# Side-chain swaps in a nanobody against a thioesterase-like protein

A lone proline marks this binding site, a patch of strands and loops dotted with threonines and acidic residues. The target is a bacterial fluoroacetyl-CoA-specific thioesterase-like domain-containing protein, and the binder is a 126-residue nanobody. Every structure and outcome here is computed, and none is measured.

Target sequence: MLKQGLTGEAAMKVAKGNTAMEVGSGSVPVFATPMLVALMENAAINALKGQLEDGQTTVGMKVDVAHTAATPIDMTVTAHAELVEVEGRRLRFKVTAVDDAGPVGEGTHDRFVVDQAKFMAKVEQKSG

Starting nanobody: QVQLQESGGGLVQPGGSLRLSCAASGFTISGYSLYWVRQAPEKGLEWVSTIYDSSKIIYYKDSVKGRFTVSRDNAKNTLYLQMNSLKPEDAAQYYCAKRLSSPGQFLGDFLDNLYRGQGTQVTVSS

In silico complex, binder last:
């Protein structure tokens, strides 16, 4: 089930809507750091496909990522995640990303396994 | 002294195959992410593939994906690039490389921050 070595992948084409300028994370029209983080989270989610019990999901807990190269509009960024640690319900991933010119980011990402209905019931209590 | 020595290049016909080797000395490859890069005449240096320290995460430039396979043999301290279905546009000097700086730092230009060997020539012609 959940064990070290699970991998997942996700890709995203850079377009106006996911640039730093457009999302408010910078002043230049290149792939936004928050969008790289979202892509890496998606890769980690994909690594868990078919590995969770019915009613379970994961939520993001921690992101520690360096964005080490810019990617222009019309290029694709591809991320991979590898599950490297399972500690109770906490899952730690090694996350990386490239574009067609080479590496653009890497780091770690932690997710926590929750029962989705129970989790959302707690969250909805804040709304009253 | 860190050294990377590439070998296995040569002349092949289109559709042919070559296997490049990169023998490392002065460091143990098992703890490092490693790269293949290439330079064709009249062109700049071009990234080809990355194999991360775990060897489970491997990336390829789109134009070589499905044709090239990178691997490493930690016991022999050697990185490999198997190149199949070679095309004229693959002709280049091929280098294996390691990064000069920590992977967590923003460098702006990945290709400017590599330590690479002397390279091995791949020529594709009929």
């Amino acid at each position: 089930m959940l064990k070290q070595g699970l991998t997942g992948e996700a890709a995203m084409k850079v377009a106006k809507g996911n640039t730093a300028m457009e999302v408010g994370s910078g002043s230049v029209p290149v792939f936004a750091t928050p969008m790289l983080v979202a892509l890496m989270e998606n890769a980690a989610i994909n690594a868990l496909k078919g590995q969770l019990e019915d009613g379970q999901t994961t939520v993001g807990m921690k992101v520690d990522v360096a964005h080490t190269a810019a990617t222009p509009i019309d290029m694709t960024v591809t991320a991979h995640a590898e599950l490297v640690e399972v500690e109770g319900r906490r899952l730690r991933f090694k996350v990386t990303a490239v574009d067609d010119a080479g590496p653009v980011g890497e780091g770690t990402h932690d997710r926590f396994v929750v029962d989705q209905a129970k989790f959302m019931a707690k969250v909805e209590q804040k709304s009253g | 002294q860190v050294q990377l020595q590439e070998s296995g290049g040569g002349l092949v016909q289109p559709g042919g195959s070559l296997r490049l080797s990169c023998a490392a000395s002065g460091f143990t490859i098992s703890g490092y992410s490693l790269y293949w890069v290439r330079q064709a005449p009249e062109k700049g240096l071009e990234w080809v593939s990355t194999i991360y320290d775990s060897s489970k995460i491997i990336y390829y430039k789109d134009s070589v994906k499905g044709r090239f396979t990178v691997s490493r043999d930690n016991a022999k301290n050697t990185l490999y690039l198997q190149m199949n279905s070679l095309k004229p546009e693959d002709a280049a000097q091929y280098y294996c490389a390691k990064r000069l700086s920590s992977p967590g730092q923003f460098l702006g230009d990945f290709l400017d921050n590599l330590y690479r060997g002397q390279g091995t020539q791949v020529t594709v012609s009929s």

Numbering runs sequentially along each chain and follows no antibody scheme. At the start, the nanobody's Trp47 and Phe110 rest against that proline, target Pro103. Its second binding loop, CDR2, lies across target His80, Glu82 and Thr96. Framework Lys61 forms a salt bridge with target Asp100, and Arg99 in CDR3 forms another with target Glu106. All swaps are made in the nanobody.

## 1. Lys56→Arg

Lys56→Arg in CDR2 leaves predicted affinity about the same. Both side chains lie against target Gly5 and Glu82, and arginine adds a salt bridge to the glutamate. That pairing brings no clear advantage in this mutant, so the starting design remains the running best.

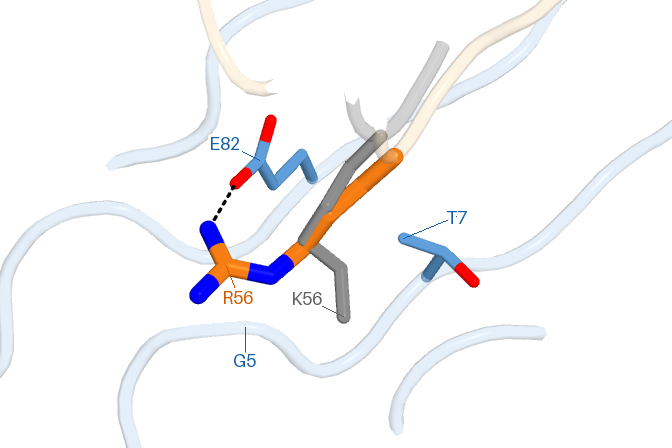
Lys56→Arg beside target Gly5, Thr7 and Glu82, with the old side chain gray, the new one orange and target residues blue. Here and below, any dashes link polar atoms that lie close in one sampled model; the discussion ignores those that don't recur across predictions.

## 2. Ser54→Arg

Ser54→Arg, also in CDR2, is predicted to be harmless but of no benefit. Serine's hydrogen bond to target Glu82 disappears, and arginine finds no lasting partner. New backbone hydrogen bonds, from nanobody Asp53 to target Lys94 and from nanobody Gly108 to target Thr68, may offset the loss. Serine stays.

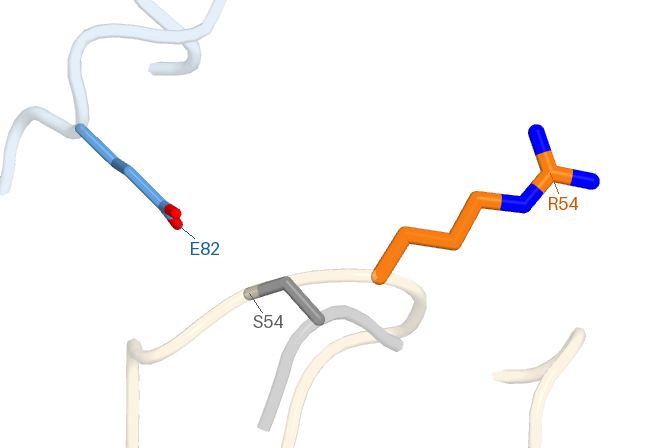
Ser54→Arg, shown with target Glu82.

## 3. Asp53→Glu

With Asp53→Glu in CDR2, the modelled interface improves. Either acid only grazes target Lys94, so the contacts do not explain the gain, although glutamate's extra methylene could help its charge approach the lysine. This mutant becomes the running best.

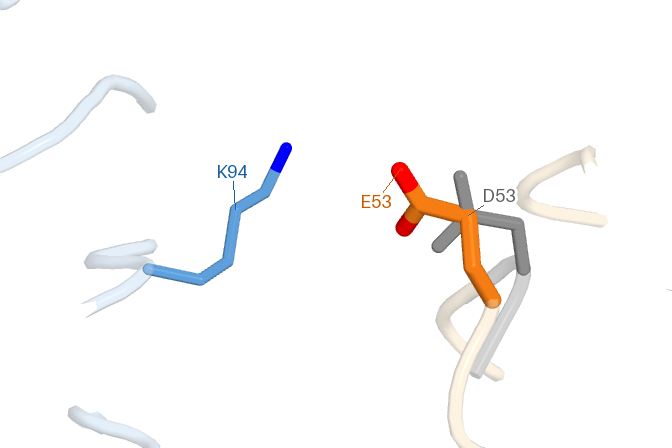
Asp53→Glu, shown with target Lys94.

## 4. Lys56→Glu

Predicted affinity decreases with Lys56→Glu. Lysine rests against target Gly5, Thr7 and Glu82, whereas glutamate keeps only a glancing contact with Glu82, probably because the acids repel. Nanobody Ile57 also loses touch with Glu82, and nanobody Tyr59 with target Thr78. The swap is dropped.

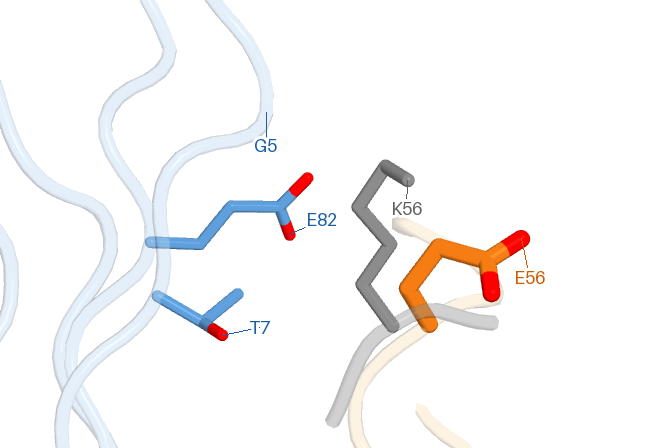
Lys56→Glu with target Gly5, Thr7 and Glu82.

## 5. Phe106→Pro

The CDR3 mutant Phe106→Pro is expected to be a weaker binder. The phenyl ring leans on target Thr68, while proline makes no consistent contact. Lost packing may be responsible, or proline's constrained backbone may reshape the loop. Phenylalanine is retained.

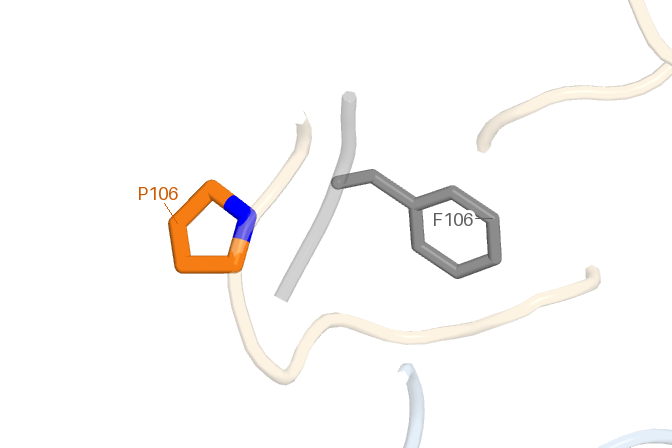
Phe106→Pro with the old binder laid onto the new pose and no target residue near enough to draw.

## 6. Tyr59→Val

Predicted affinity increases with Tyr59→Val in CDR2. Tyrosine spreads over target Thr78, His80, Thr96, Ala97 and Val98, hydrogen bonding to His80 and Thr96. Valine touches just Val98, and target Thr7 now meets nanobody Ile57 in place of Lys56.

A long list of contacts can hide a cost: the bulky ring may keep its neighbours from settling against the strands. Val59 joins Glu53 in the running best.

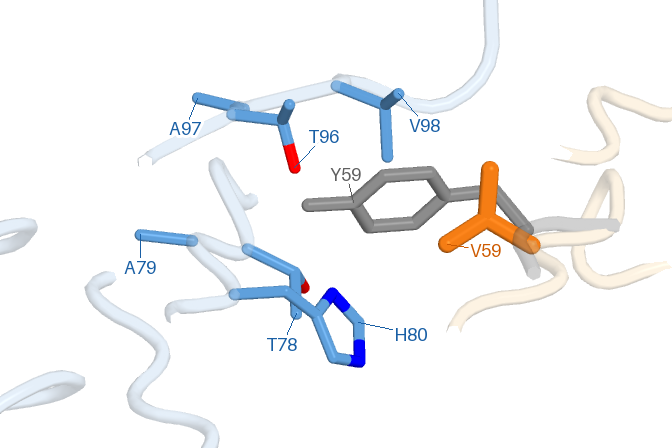
Tyr59→Val with target Thr78, Ala79, His80, Thr96, Ala97 and Val98.

## 7. Phe110→Trp

Phe110→Trp in CDR3 makes little difference to predicted affinity. Either ring sits against target Pro103, which suggests that phenylalanine already supplies enough aromatic surface. The nanobody's own Pro103 gains a contact with target Glu106, to no evident benefit. The running best is unchanged.

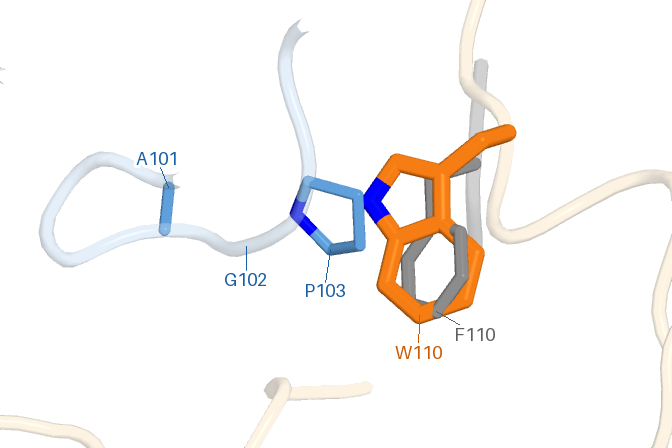
Phe110→Trp beside target Ala101, Gly102 and Pro103.

## 8. Arg99→Trp

Arg99→Trp in CDR3 is predicted to be very harmful. Arginine forms a salt bridge with target Glu106, which a neutral indole cannot replace. With tryptophan the modelled pose is too uncertain for new contacts to be assigned, so lost charge and added bulk both remain possible causes. Arginine stays.

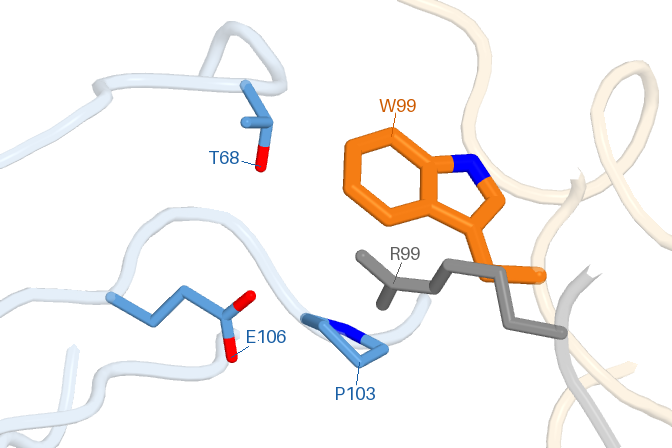
Arg99→Trp with target Thr68, Pro103 and Glu106.

## 9. Lys56→Arg

Made alongside Glu53 and Val59, Lys56→Arg is predicted to be helpful. As in the first mutant, arginine preserves the packing against target Gly5 and Glu82 and adds a salt bridge to Glu82.

The local contacts do not explain why the outcome differs this time. Perhaps the intervening swaps seat CDR2 so that the bridge is worth more. Arg56 is carried forward.

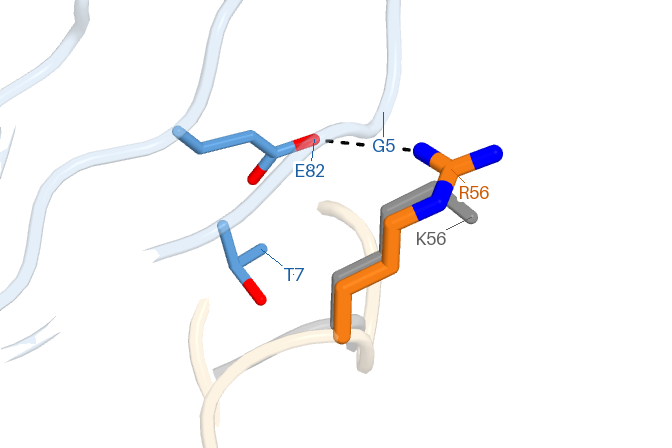
Lys56→Arg beside target Gly5, Thr7 and Glu82.

## 10. Gly108→Asn

Gly108→Asn in CDR3 gives what is expected to be a stronger binder. Glycine only brushes target Thr68, while asparagine makes a backbone-to-backbone hydrogen bond with it. Nanobody Leu107 also settles against Thr68, and nanobody Pro103 against target Glu106.

Because the new bond uses the main chain, asparagine may act by restricting a flexible loop to a suitable shape. The running best now includes Asn108.

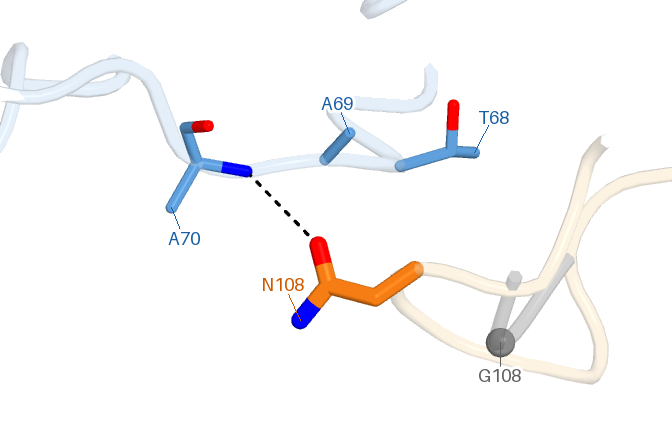
Gly108→Asn near target Thr68, Ala69 and Ala70, with the old binder superimposed on the new pose.

## 11. Val59→Tyr

The modelled interface deteriorates sharply with Val59→Tyr. The ring regains its broad footprint and its hydrogen bonds to target His80 and Thr96, and also bonds to the backbone of target Ala97. Nanobody Tyr52 picks up target Lys94, but nanobody Ile57 leaves target Thr7.

The exchange favors valine in both directions, supporting the inference that tyrosine's contacts come at the expense of the surrounding fit. Valine is kept.

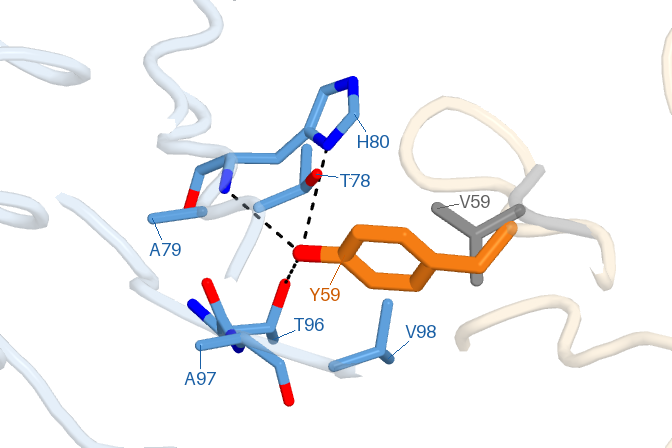
Val59→Tyr with target Thr78, Ala79, His80, Thr96, Ala97 and Val98.

## 12. Arg56→Gln

With Arg56→Gln, predicted affinity decreases steeply. Glutamine still touches target Glu82 but gives up the salt bridge and the contact with target Gly5, while nanobody Ile57 parts from target Thr7. A neutral amide seems to lack the charge and reach that suit this spot. The running best keeps arginine.

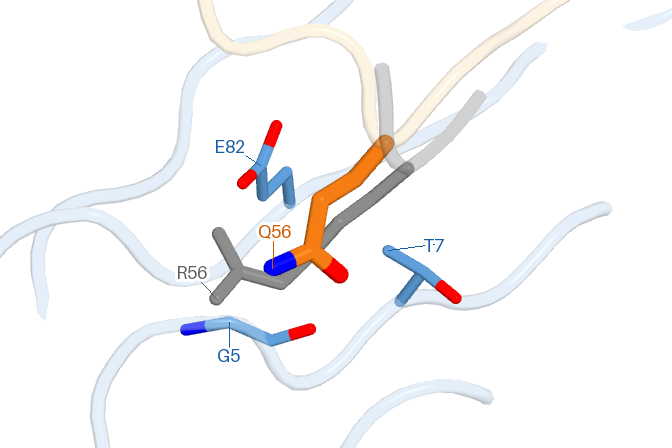
Arg56→Gln with target Gly5, Thr7 and Glu82.

## 13. Val59→Thr

Val59→Thr is predicted to be harmful. The side chains have similar shapes and both meet target Val98, so the contacts alone do not separate them. Threonine replaces a methyl with a hydroxyl, which is probably costly to shield from water beside a nonpolar partner. The swap is set aside.

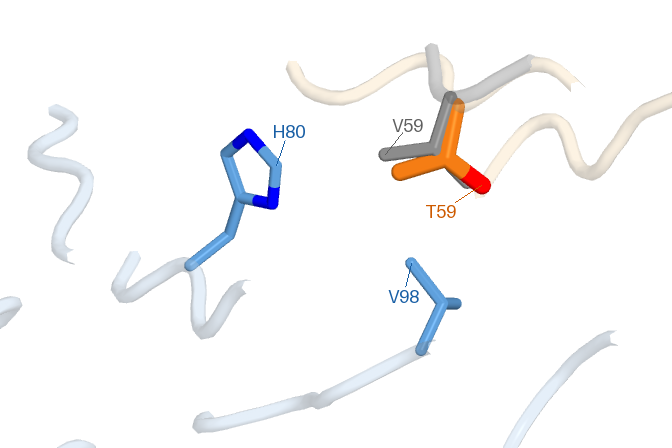
Val59→Thr beside target His80 and Val98.

## 14. Ser54→Lys

The Ser54→Lys mutant is expected to be a weaker binder. Lysine forfeits the hydrogen bond to target Glu82 and holds no stable contact of its own. Nanobody Ser55 takes over bonding to Glu82 and, with nanobody Tyr52, touches target Lys94.

However, the nanobody loses Arg56's salt bridge, Ile57's contact with target Thr7 and Asn108's bond to target Thr68. Since arginine was tolerated here in the starting design, this wider rearrangement is a likelier cause than positive charge alone. Serine remains.

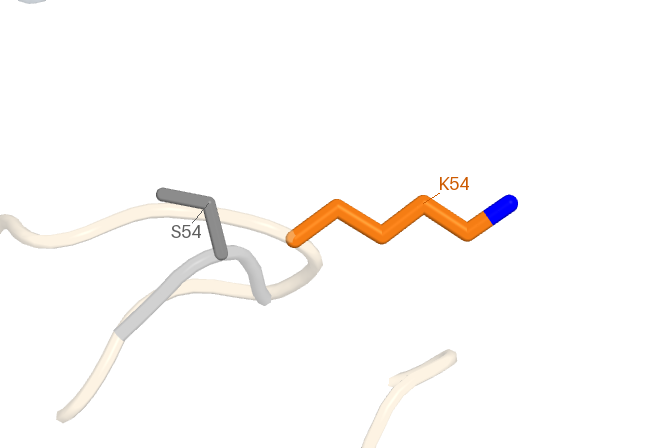
Ser54→Lys with the old binder overlaid on the new pose and no target residue close enough to show.

## 15. Arg56→Thr

The modelled interface deteriorates with Arg56→Thr. Threonine touches target Glu82 and hydrogen bonds to it through both side chain and backbone, but the salt bridge and the contact with target Gly5 are gone. Added packing, of nanobody Tyr52 against target Lys94 and nanobody Val59 against target His80, does not make up the difference. The hydrogen bonds may explain why threonine costs less than glutamine. Arginine stays.

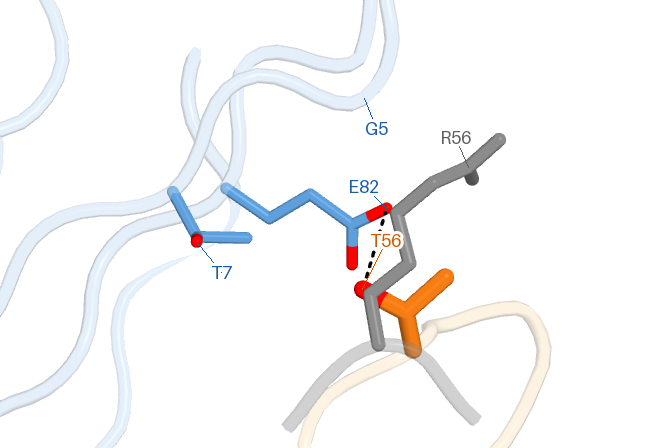
Arg56→Thr with target Gly5, Thr7 and Glu82.

## The final design

The best design overall carries Asp53→Glu + Lys56→Arg + Tyr59→Val + Gly108→Asn. It is expected to be a much stronger binder than the start, and its interface is modelled with confidence. In this complex, nanobody Glu53 forms a salt bridge with target Lys94.

Final nanobody: QVQLQESGGGLVQPGGSLRLSCAASGFTISGYSLYWVRQAPEKGLEWVSTIYESSRIIVYKDSVKGRFTVSRDNAKNTLYLQMNSLKPEDAAQYYCAKRLSSPGQFLNDFLDNLYRGQGTQVTVSS

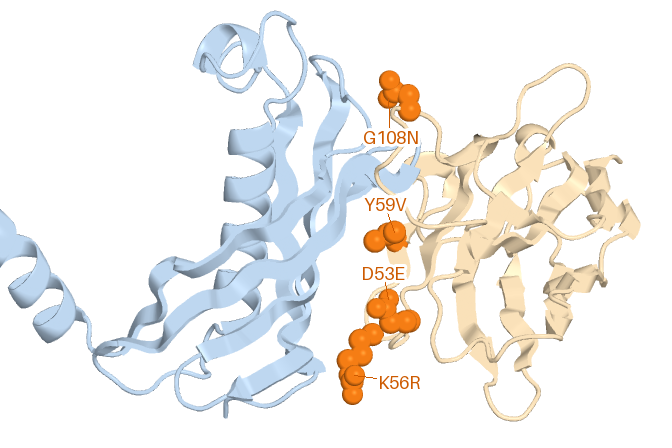
The whole final complex, with the target pale blue, the nanobody pale orange and side chains that differ from the start as orange spheres.

## What this target wants from a binder

The predictions favor long, charged nanobody side chains facing opposite charges on the target's strands: Arg56 at Glu82, Arg99 at Glu106 and Glu53 at Lys94. At nanobody position 59 they favor compact, nonpolar valine against target Val98, and at position 54 a small serine that hydrogen bonds to target Glu82.

In CDR3, they favor keeping Phe106 and placing asparagine at 108, where the backbone pairs with target Thr68. Aromatic nanobody residues cover target Pro103: phenylalanine and tryptophan serve about equally at 110, and Trp47 spans target Val98 and Asp100 through Pro103. Nanobody Trp47, Ile57 and Lys61 all belong to the final interface, though no swap tests them.

The predictions argue against an acidic or neutral residue at nanobody position 56, tyrosine or threonine at 59, lysine at 54, tryptophan at 99 and proline at 106. On this surface, they favor matched charges and a compact fit over the sheer number of contacts.